User: The target is immunity protein 50 of a polymorphic toxin system from Actinomycetes.

Target sequence: MKFIEIEEIDGGYFLDPRKYLQELKLIGPDLPPGARRFAQDADHYDFAASKCVKDLTLSSVSISGGNGSLSAEVEFAPNKFKHESGLSVRYWGLVNLMVEVSPEAGGSGVRSETVRLGDVQLDEILPHESGCAHEIAFTGGVIRIVSADLVAEWRLAGE

Starting nanobody, numbered sequentially along the chain: EVQLVESGGGLVQAGGSLRLSCAASGFTFEKLFMGWYRQAPGKQRVVVASIDVDGKTLYSNSVKGRFTISRDNAKNTVYLQMNSLKPEDTAVYYCAKGRSNLISYAESDYHYWGQGTQVTVSS

Structure prediction before any mutation:
């Protein structure tokens, strides 16, 4: 994350999107249209709203080739208490896609929860020379996508 | 060492009220969101209410308008006021500590629970 602050504190961590939200007012015109609409949606950083990405879980990532270009579709499952539907994000002109999951420590540490990707905490969408860069922080990992643009649709599974 | 100790449960007739308390220690209480979960016999543990560091609250639909979550940072205590109780509110109620400052519906954002307090609502 470039502007979103993540700080370890005693017993947890502090997540602060406010610097990103200030920056977004300045960089919004430099974002591609789909990325701009998604990043600037009024509910996106309202952590109680049903159309906020926080608390989604990853369902799938698919990559498609065709006619010399790559696209990706990232599907998110809803949290049954918060979201009314899942989220599909389609990216085209794909330049980079990275998925990183925190590895389990070998042999010495004890954790009370399973090491896994977990749920979405925050995301950051920035202008990139190739279009936009979308970084999605999870409880136990990160997904980063660089593409020409994206479109996000809140929809029920199988629609 | 994180400790969460629930109290205030008991037996009450339908339509009655109870106030649950959760005494917290071993972490920076005022910087982390807190919640209440409940588990009815034979069912999964589910969220009841959450409260963030600034006092913003979330409630499950089944308790909205009847239950109120609050916190007292000076006492490191979170409360659940339960009014207009129904037999379907019968459950073990758990205090839960969040991982961050941001309010959440996701169970993975809570990582410590208390031992629970029994609430039984009779018809």
């Amino acid at each position: 994350m470039k502007f979103i602050e993540i700080e370890e504190i005693d017993g947890g961590y502090f997540l602060d999107p406010r610097k990103y939200l200030q920056e977004l007012k300045l960089i919004g015109p430099d974002l591609p249209p789909g990325a701009r609409r998604f990043a600037q949606d009024a509910d996106h950083y309202d952590f109680a709203a049903s159309k906020c990405v926080k608390d989604l879980t990853l369902s799938s990532v698919s990559i498609s080739g065709g006619n010399g270009s790559l696209s990706a579709e990232v599907e998110f499952a809803p949290n049954k208490f918060k979201h009314e539907s899942g989220l599909s994000v389609r990216y085209w002109g794909l330049v980079n896609l990275m998925v990183e999951v925190s590895p389990e420590a070998g042999g010495s540490g004890v954790r009370s929860e399973t090491v896994r990707l977990g749920d979405v905490q925050l995301d950051e969408i920035l202008p990139h020379e190739s279009g936009c860069a979308h970084e999605i922080a999870f409880t136990g990992g990160v997904i980063r996508i660089v593409s020409a643009d994206l479109v996000a649709e809140w929809r029920l599974a199988g629609e | 060492e994180v400790q969460l100790v629930e109290s205030g449960g008991g037996l009450v007739q339908a339509g009655g009220s109870l106030r649950l308390s959760c005494a917290a220690s071993g972490f920076t209480f005022e910087k982390l969101f807190m919640g209440w979960y409940r588990q009815a016999p034979g069912k999964q543990r589910v969220v009841v209410a959450s409260i963030d560091v600034d006092g913003k609250t979330l409630y499950s639909n089944s308790v909205k308008g009847r239950f109120t979550i609050s916190r007292d940072n000076a006492k490191n205590t979170v409360y659940l006021q339960m009014n207009s109780l129904k037999p379907e509110d019968t459950a073990v109620y758990y205090c839960a500590k969040g991982r961050s400052n941001l309010i959440s519906y996701a169970e993975s954002d809570y990582h410590y629970w208390g031992q629970g307090t029994q609430v039984t609502v009779s018809s």

All structures and binding effects here are computed predictions, not experimental measurements.

What does N101I/L102Y do to the nanobody?

Expert: In CDR3, Asn101 hydrogen-bonds to the target backbone at Tyr13 and Leu15, while Leu102 nestles among target Leu15, Phe47, Lys54 and Leu122. The variant is predicted to bind far more weakly, with no reliable pose. Lost polar bonding and added bulk could both contribute.

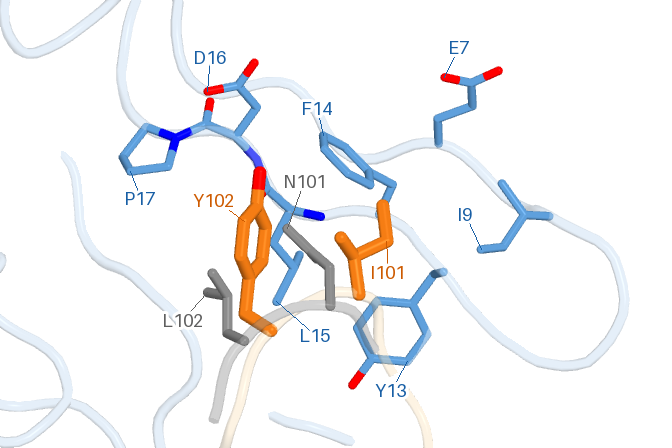
N101I/L102Y overlaid on the earlier pose near target Tyr13, Phe14 and Leu15, with old side chains gray, new ones orange and target residues blue. These views use one predicted model apiece and draw its polar contacts as dashes; the text follows the consensus of the predictions, so the two can differ.

User: What about F27N/K31F in CDR1?

Expert: Phe27 grazes target Asp10 and Gly11, and Lys31 rests against target Ile9. The modelled interaction gets much weaker. No dependable pose emerges to show which replacement is responsible.

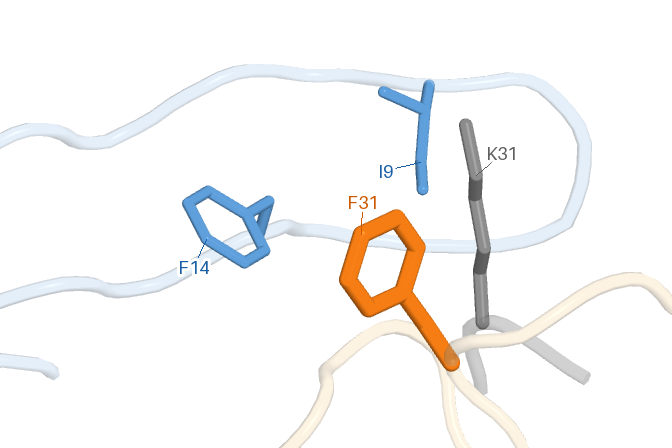
K31F beside target Ile9 and Phe14.

User: And R99T/A106H?

Expert: Arg99 pairs backbone to backbone with target Tyr13, and Ala106 lies against target Asp55 and Asp119. The change is predicted to be damaging. The pose is uncertain, though histidine may crowd a space that fits alanine.

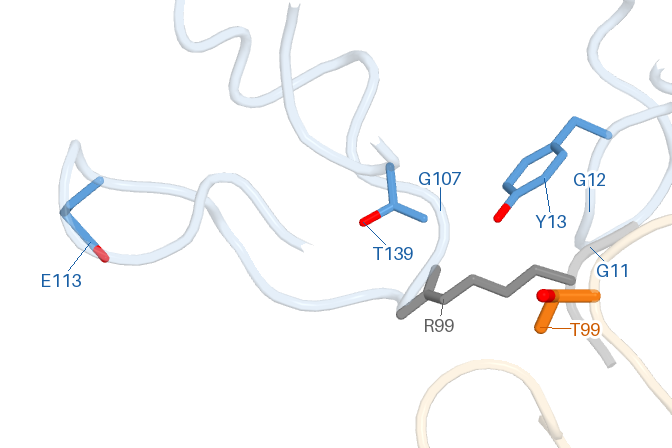
R99T near target Gly12 and Tyr13.

User: How does T28I/H111Y fare?

Expert: Thr28 only brushes target Asp10, as His111 does target Gly11. This variant is predicted to bind more weakly. It has no settled pose, and such light contacts do not explain the loss.

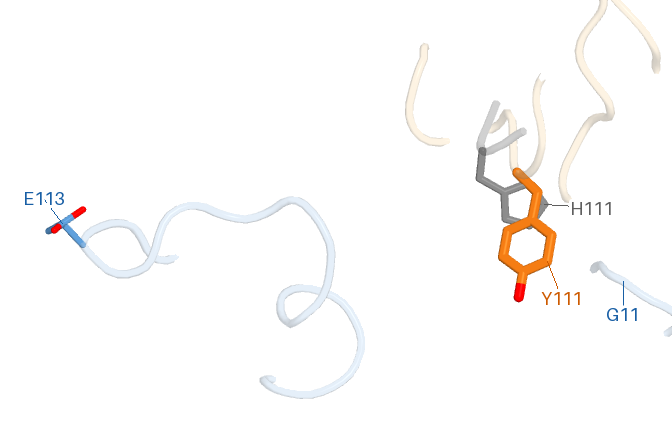
H111Y near target Gly11 and Glu113.

User: What happens with T28V/Y105M?

Expert: Thr28 skims target Asp10. Tyr105 leans on target Phe81 and Lys82, its backbone bonding to Asp55 and Asn79. The modelled interaction gets stronger, making this the current lead. Val28 meets Asp10 and forms a backbone hydrogen bond with it, while Met105 keeps both backbone bonds and the Phe81 contact. Binder Ser60 now reaches Phe81 too, and binder Ile103 reaches target Ala48. Either replacement might improve the fit.

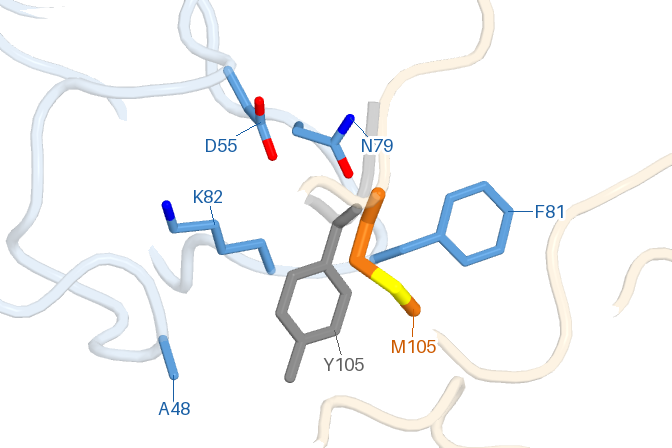
Y105M among target Asp55, Asn79, Phe81 and Lys82.

User: On that lead, what does F27Y/S100I do?

Expert: Phe27 sits at the edge of target Asp10 and Gly11, and Ser100 contacts target Tyr13. Predicted binding is much weaker, without a trustworthy pose. Both side chains grow, so crowding is possible.

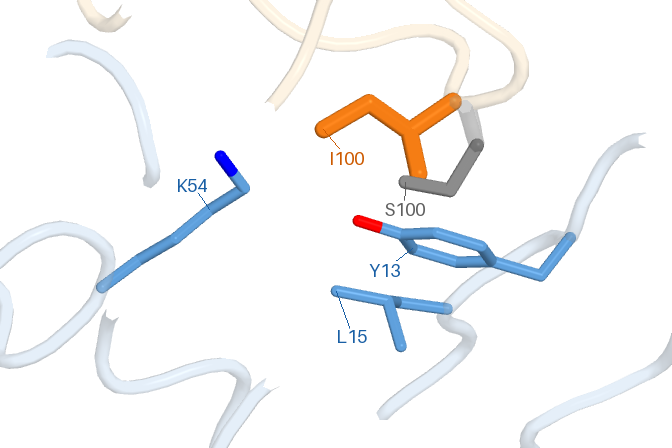
S100I near target Tyr13, Leu15 and Lys54.

User: And V28Y/S104N?

Expert: Val28 holds target Asp10 through its backbone, and Ser104 hydrogen-bonds to target Asp55. The pair is predicted to be strongly damaging. The nanobody cannot be placed reliably, but larger residues could disturb either bond.

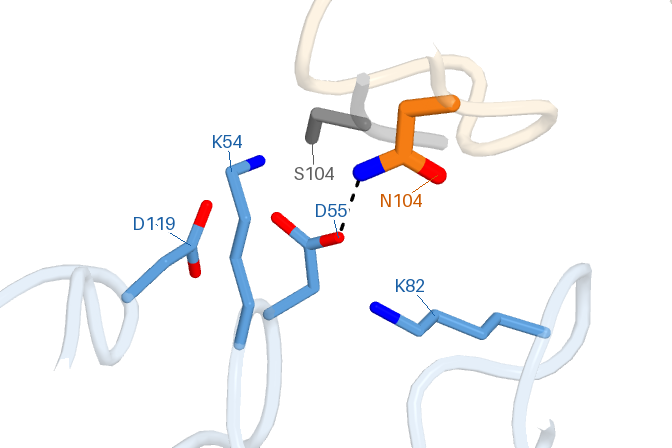
S104N near target Lys54, Asp55 and Asp119.

User: What about I103L/H111D?

Expert: Ile103 lies on target Phe47 and Ala48, while His111 hardly reaches target Gly11. This variant is predicted to bind more tightly and becomes the current lead. Both new residues keep those partners. Binder Asp109 gains a hydrogen bond to target Thr139, although binder Asn101 loses its backbone bond with target Tyr13. CDR3 may settle differently, but the contacts offer no clear cause.

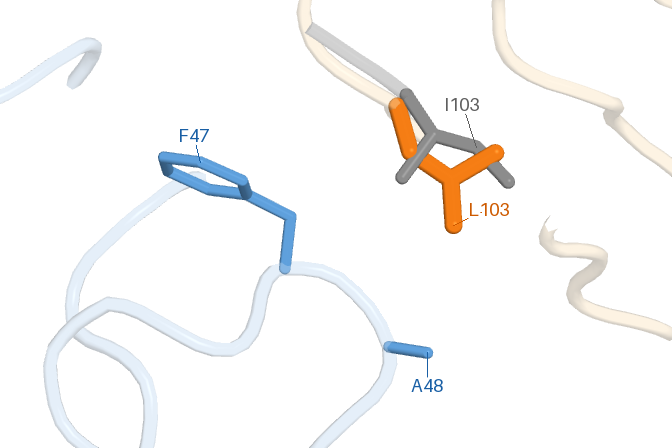
I103L beside target Phe47 and Ala48.

User: How does L102W/L103I compare?

Expert: Leu102 sits among target Leu15, Phe47, Lys54 and Leu122, with Leu103 on Phe47 and Ala48. The modelled interaction gets far weaker, leaving no clear pose. Earlier leads accommodate Ile103, so the bulky tryptophan is the likelier cause.

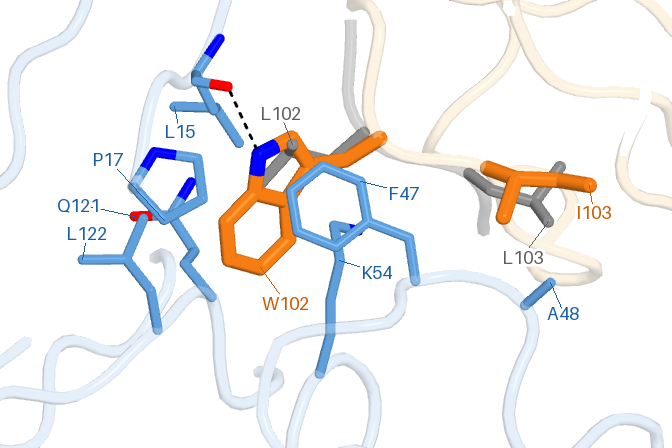
L102W/L103I among target Leu15, Phe47, Ala48 and Leu122.

User: What does V28T/F33A do?

Expert: Val28 touches and backbone-bonds to target Asp10, while Phe33 has no consistent target contact. The pair is predicted to be advantageous and is carried into the current lead. Thr28 keeps that bond and adds another to Asp10's backbone, plausibly through its hydroxyl. Binder Asn101 regains its bond to target Tyr13, and binder Leu32 meets target Gly11, though some CDR3 packing on those two residues disappears. Since Thr28 lacks these bonds in the starting design, its surroundings probably matter, perhaps including Ala33.

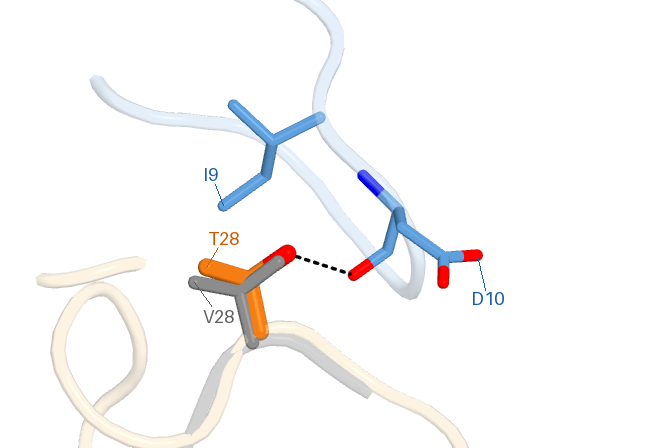
V28T beside target Ile9 and Asp10.

User: And T28I/S104D?

Expert: Thr28 bonds to the backbone of target Asp10, and Ser104 to target Asp55. Binding is predicted to weaken sharply. Ile28 touches Asp10 without those bonds. Asp104 gains a salt bridge with target Lys54 but sits near the negative Asp55, so repulsion and lost hydrogen bonds probably outweigh the gain.

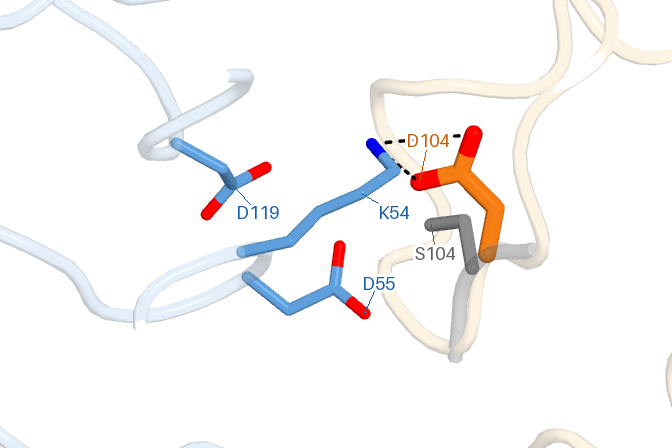
S104D near target Lys54, Asp55 and Asp119.

User: What about L32F/L102F?

Expert: Leu32 contacts target Ile9 and Gly11, and Leu102 occupies the patch around target Leu15 and Phe47. The variant is predicted to bind much more weakly, with its placement unresolved. As with tyrosine and tryptophan, a ring at 102 may not fit.

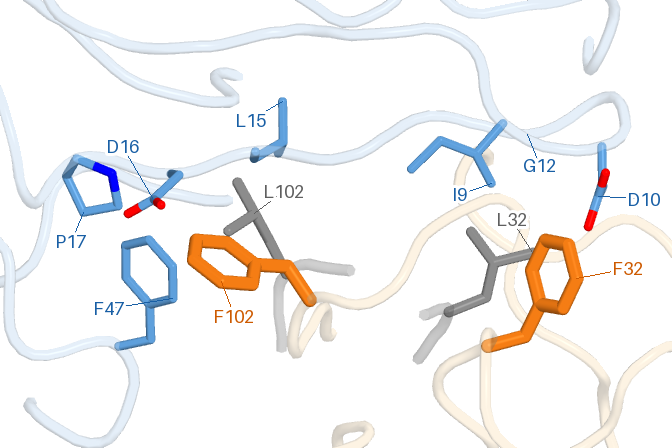
L32F/L102F near target Ile9, Leu15 and Phe47.

User: How does L32Y/K56R fare?

Expert: Leu32 rests on target Ile9 and Gly11, and Lys56 in CDR2 forms a salt bridge with target Asp46. The modelled interaction gets weaker. Tyr32 contacts target Ile9 and Gly12 and bonds to Asp10's backbone, but binder Thr28 loses its bonds there. Arg56 finds no lasting partner, suggesting that positive charge alone does not secure the bridge.

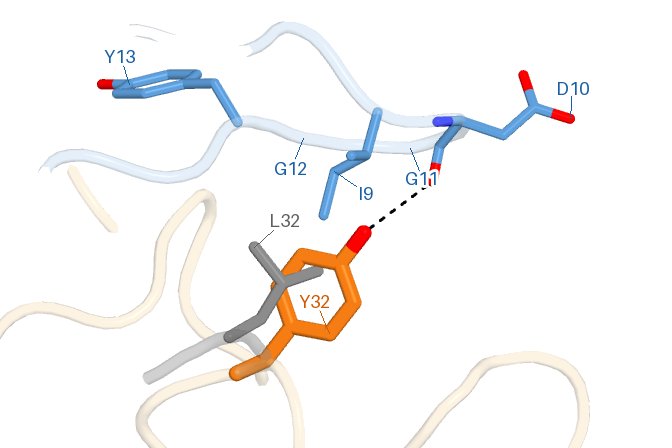
L32Y beside target Ile9, Asp10 and Gly12.

User: What happens with S104N/M105L?

Expert: Ser104 bonds to target Asp55. Met105 covers target Phe81 and Lys82, its backbone bonding to Asp55 and Asn79. These replacements are predicted to be severely damaging. Asn104 merely grazes target Lys54, Leu105 has no stable contact, and binder Leu58 and Ser60 lose their packing. This stretch of CDR3 may support the neighbouring contacts.

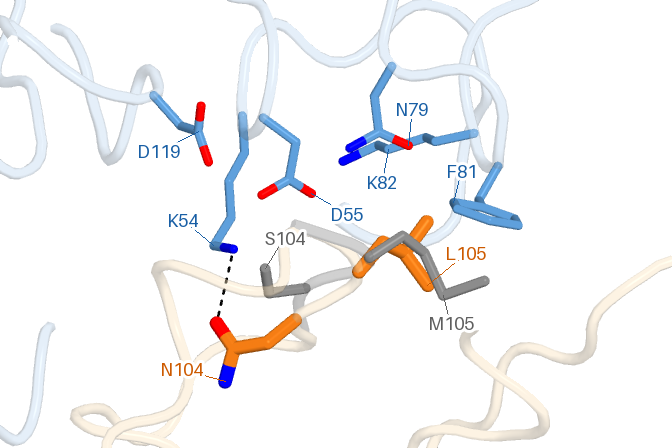
S104N/M105L near target Lys54, Asp55, Asn79 and Phe81.

User: And L32Y/R99Y?

Expert: Leu32 touches target Ile9 and Gly11, and Arg99 pairs with the backbone of target Tyr13. Much weaker binding is predicted. Tyr99 keeps that pairing and lies against Tyr13, while Tyr32 bonds to Ile9's backbone. As in the other Tyr32 variant, binder Thr28 loses its bonds to target Asp10 and binder Lys31 leaves target Phe14, suggesting that tyrosine displaces CDR1.

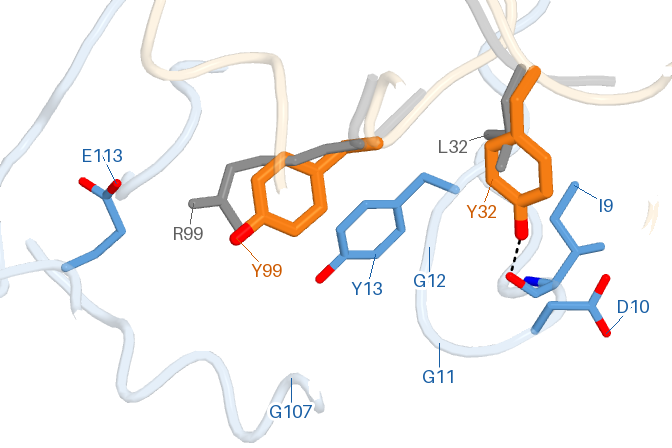
L32Y/R99Y near target Ile9, Asp10 and Tyr13.

User: What does N101G/D111G do?

Expert: Asn101 bonds to the target backbone at Tyr13 and Leu15 and contacts Phe14. Asp111 only skims target Gly11 and Ser108. The modelled interaction gets far weaker, with no dependable pose. The glycines remove side-chain contacts and may loosen CDR3.

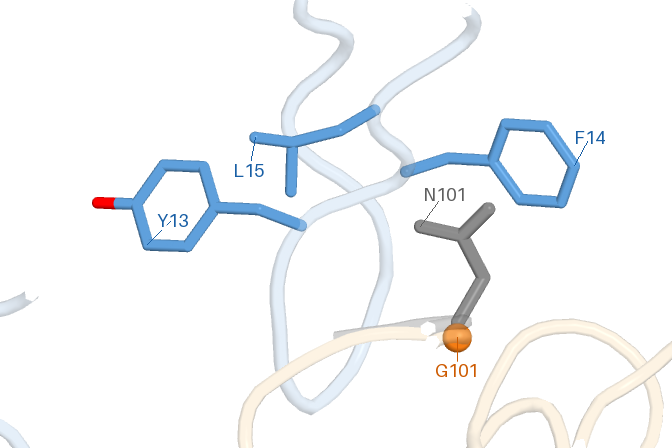
N101G overlaid on the earlier pose beside target Tyr13, Phe14 and Leu15.

User: How about L32F/N101Y?

Expert: Leu32 meets target Ile9 and Gly11, while Asn101 lies along the target strand from Tyr13 to Leu15. The pair is predicted to be highly damaging. The pose is uncertain, but tyrosine may be too large to reproduce asparagine's bonding.

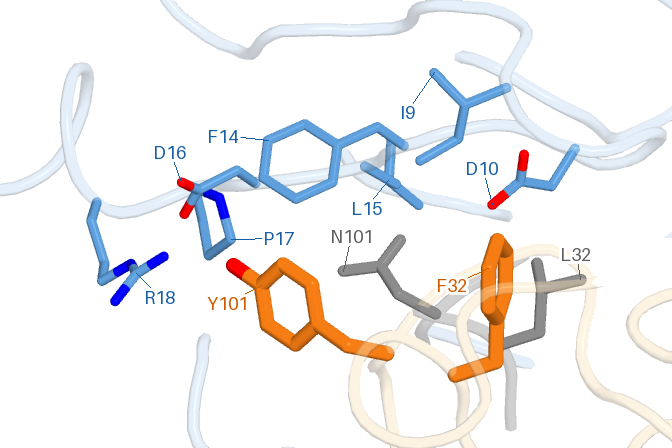
L32F/N101Y near target Ile9, Phe14 and Leu15.

User: And K56E/N101V?

Expert: Lys56 pairs with target Asp46, and Asn101 bonds to target Tyr13 and Leu15. This variant is predicted to bind far more weakly and cannot be placed with confidence. Glutamate could repel Asp46, and valine has no side-chain amide to offer the strand.

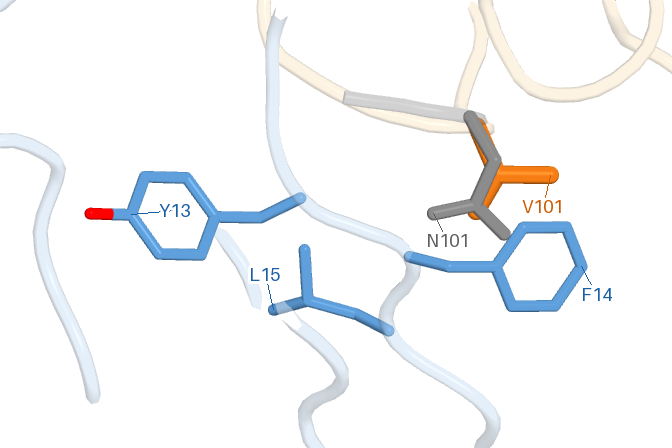
N101V overlaid on the earlier pose beside target Tyr13, Phe14 and Leu15.

User: Which design ranks highest overall?

Expert: The current lead, carrying F33A/I103L/Y105M/H111D, with position 28 back at threonine. It is predicted to bind far more tightly than the start, through a confidently modelled interface.

Its sequence: EVQLVESGGGLVQAGGSLRLSCAASGFTFEKLAMGWYRQAPGKQRVVVASIDVDGKTLYSNSVKGRFTISRDNAKNTVYLQMNSLKPEDTAVYYCAKGRSNLLSMAESDYDYWGQGTQVTVSS

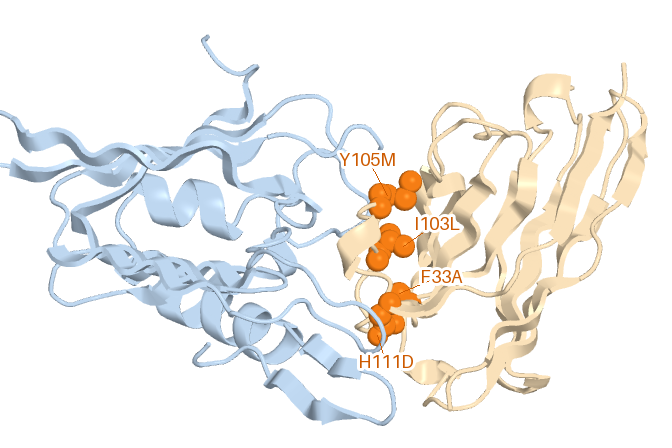
The whole final complex, with the target pale blue, the binder pale orange and side chains that differ from the start as orange spheres.

User: What does this target want from a binder?

Expert: The predictions favor an interface carried mainly by CDR3, though paired replacements make each individual preference an inference. They favor asparagine at 101 to bond with the target's strand, leucines at 102 and 103 around target Phe47, a small hydroxyl at 104 for target Asp55, and methionine at 105 against target Phe81. A compact Ala106 and the salt bridge from Asp109 to target Lys54 accompany these. Outside CDR3, they favor Thr28, Lys31 and Leu32 along target Ile9 to Gly11, and Lys56 opposite target Asp46.

They disfavor aromatic rings at 32 or 102, giving up Asn101 or Lys56, and asparagine or aspartate at 104. Even a replacement that adds contacts can accompany weaker predicted binding when existing hydrogen bonds are lost.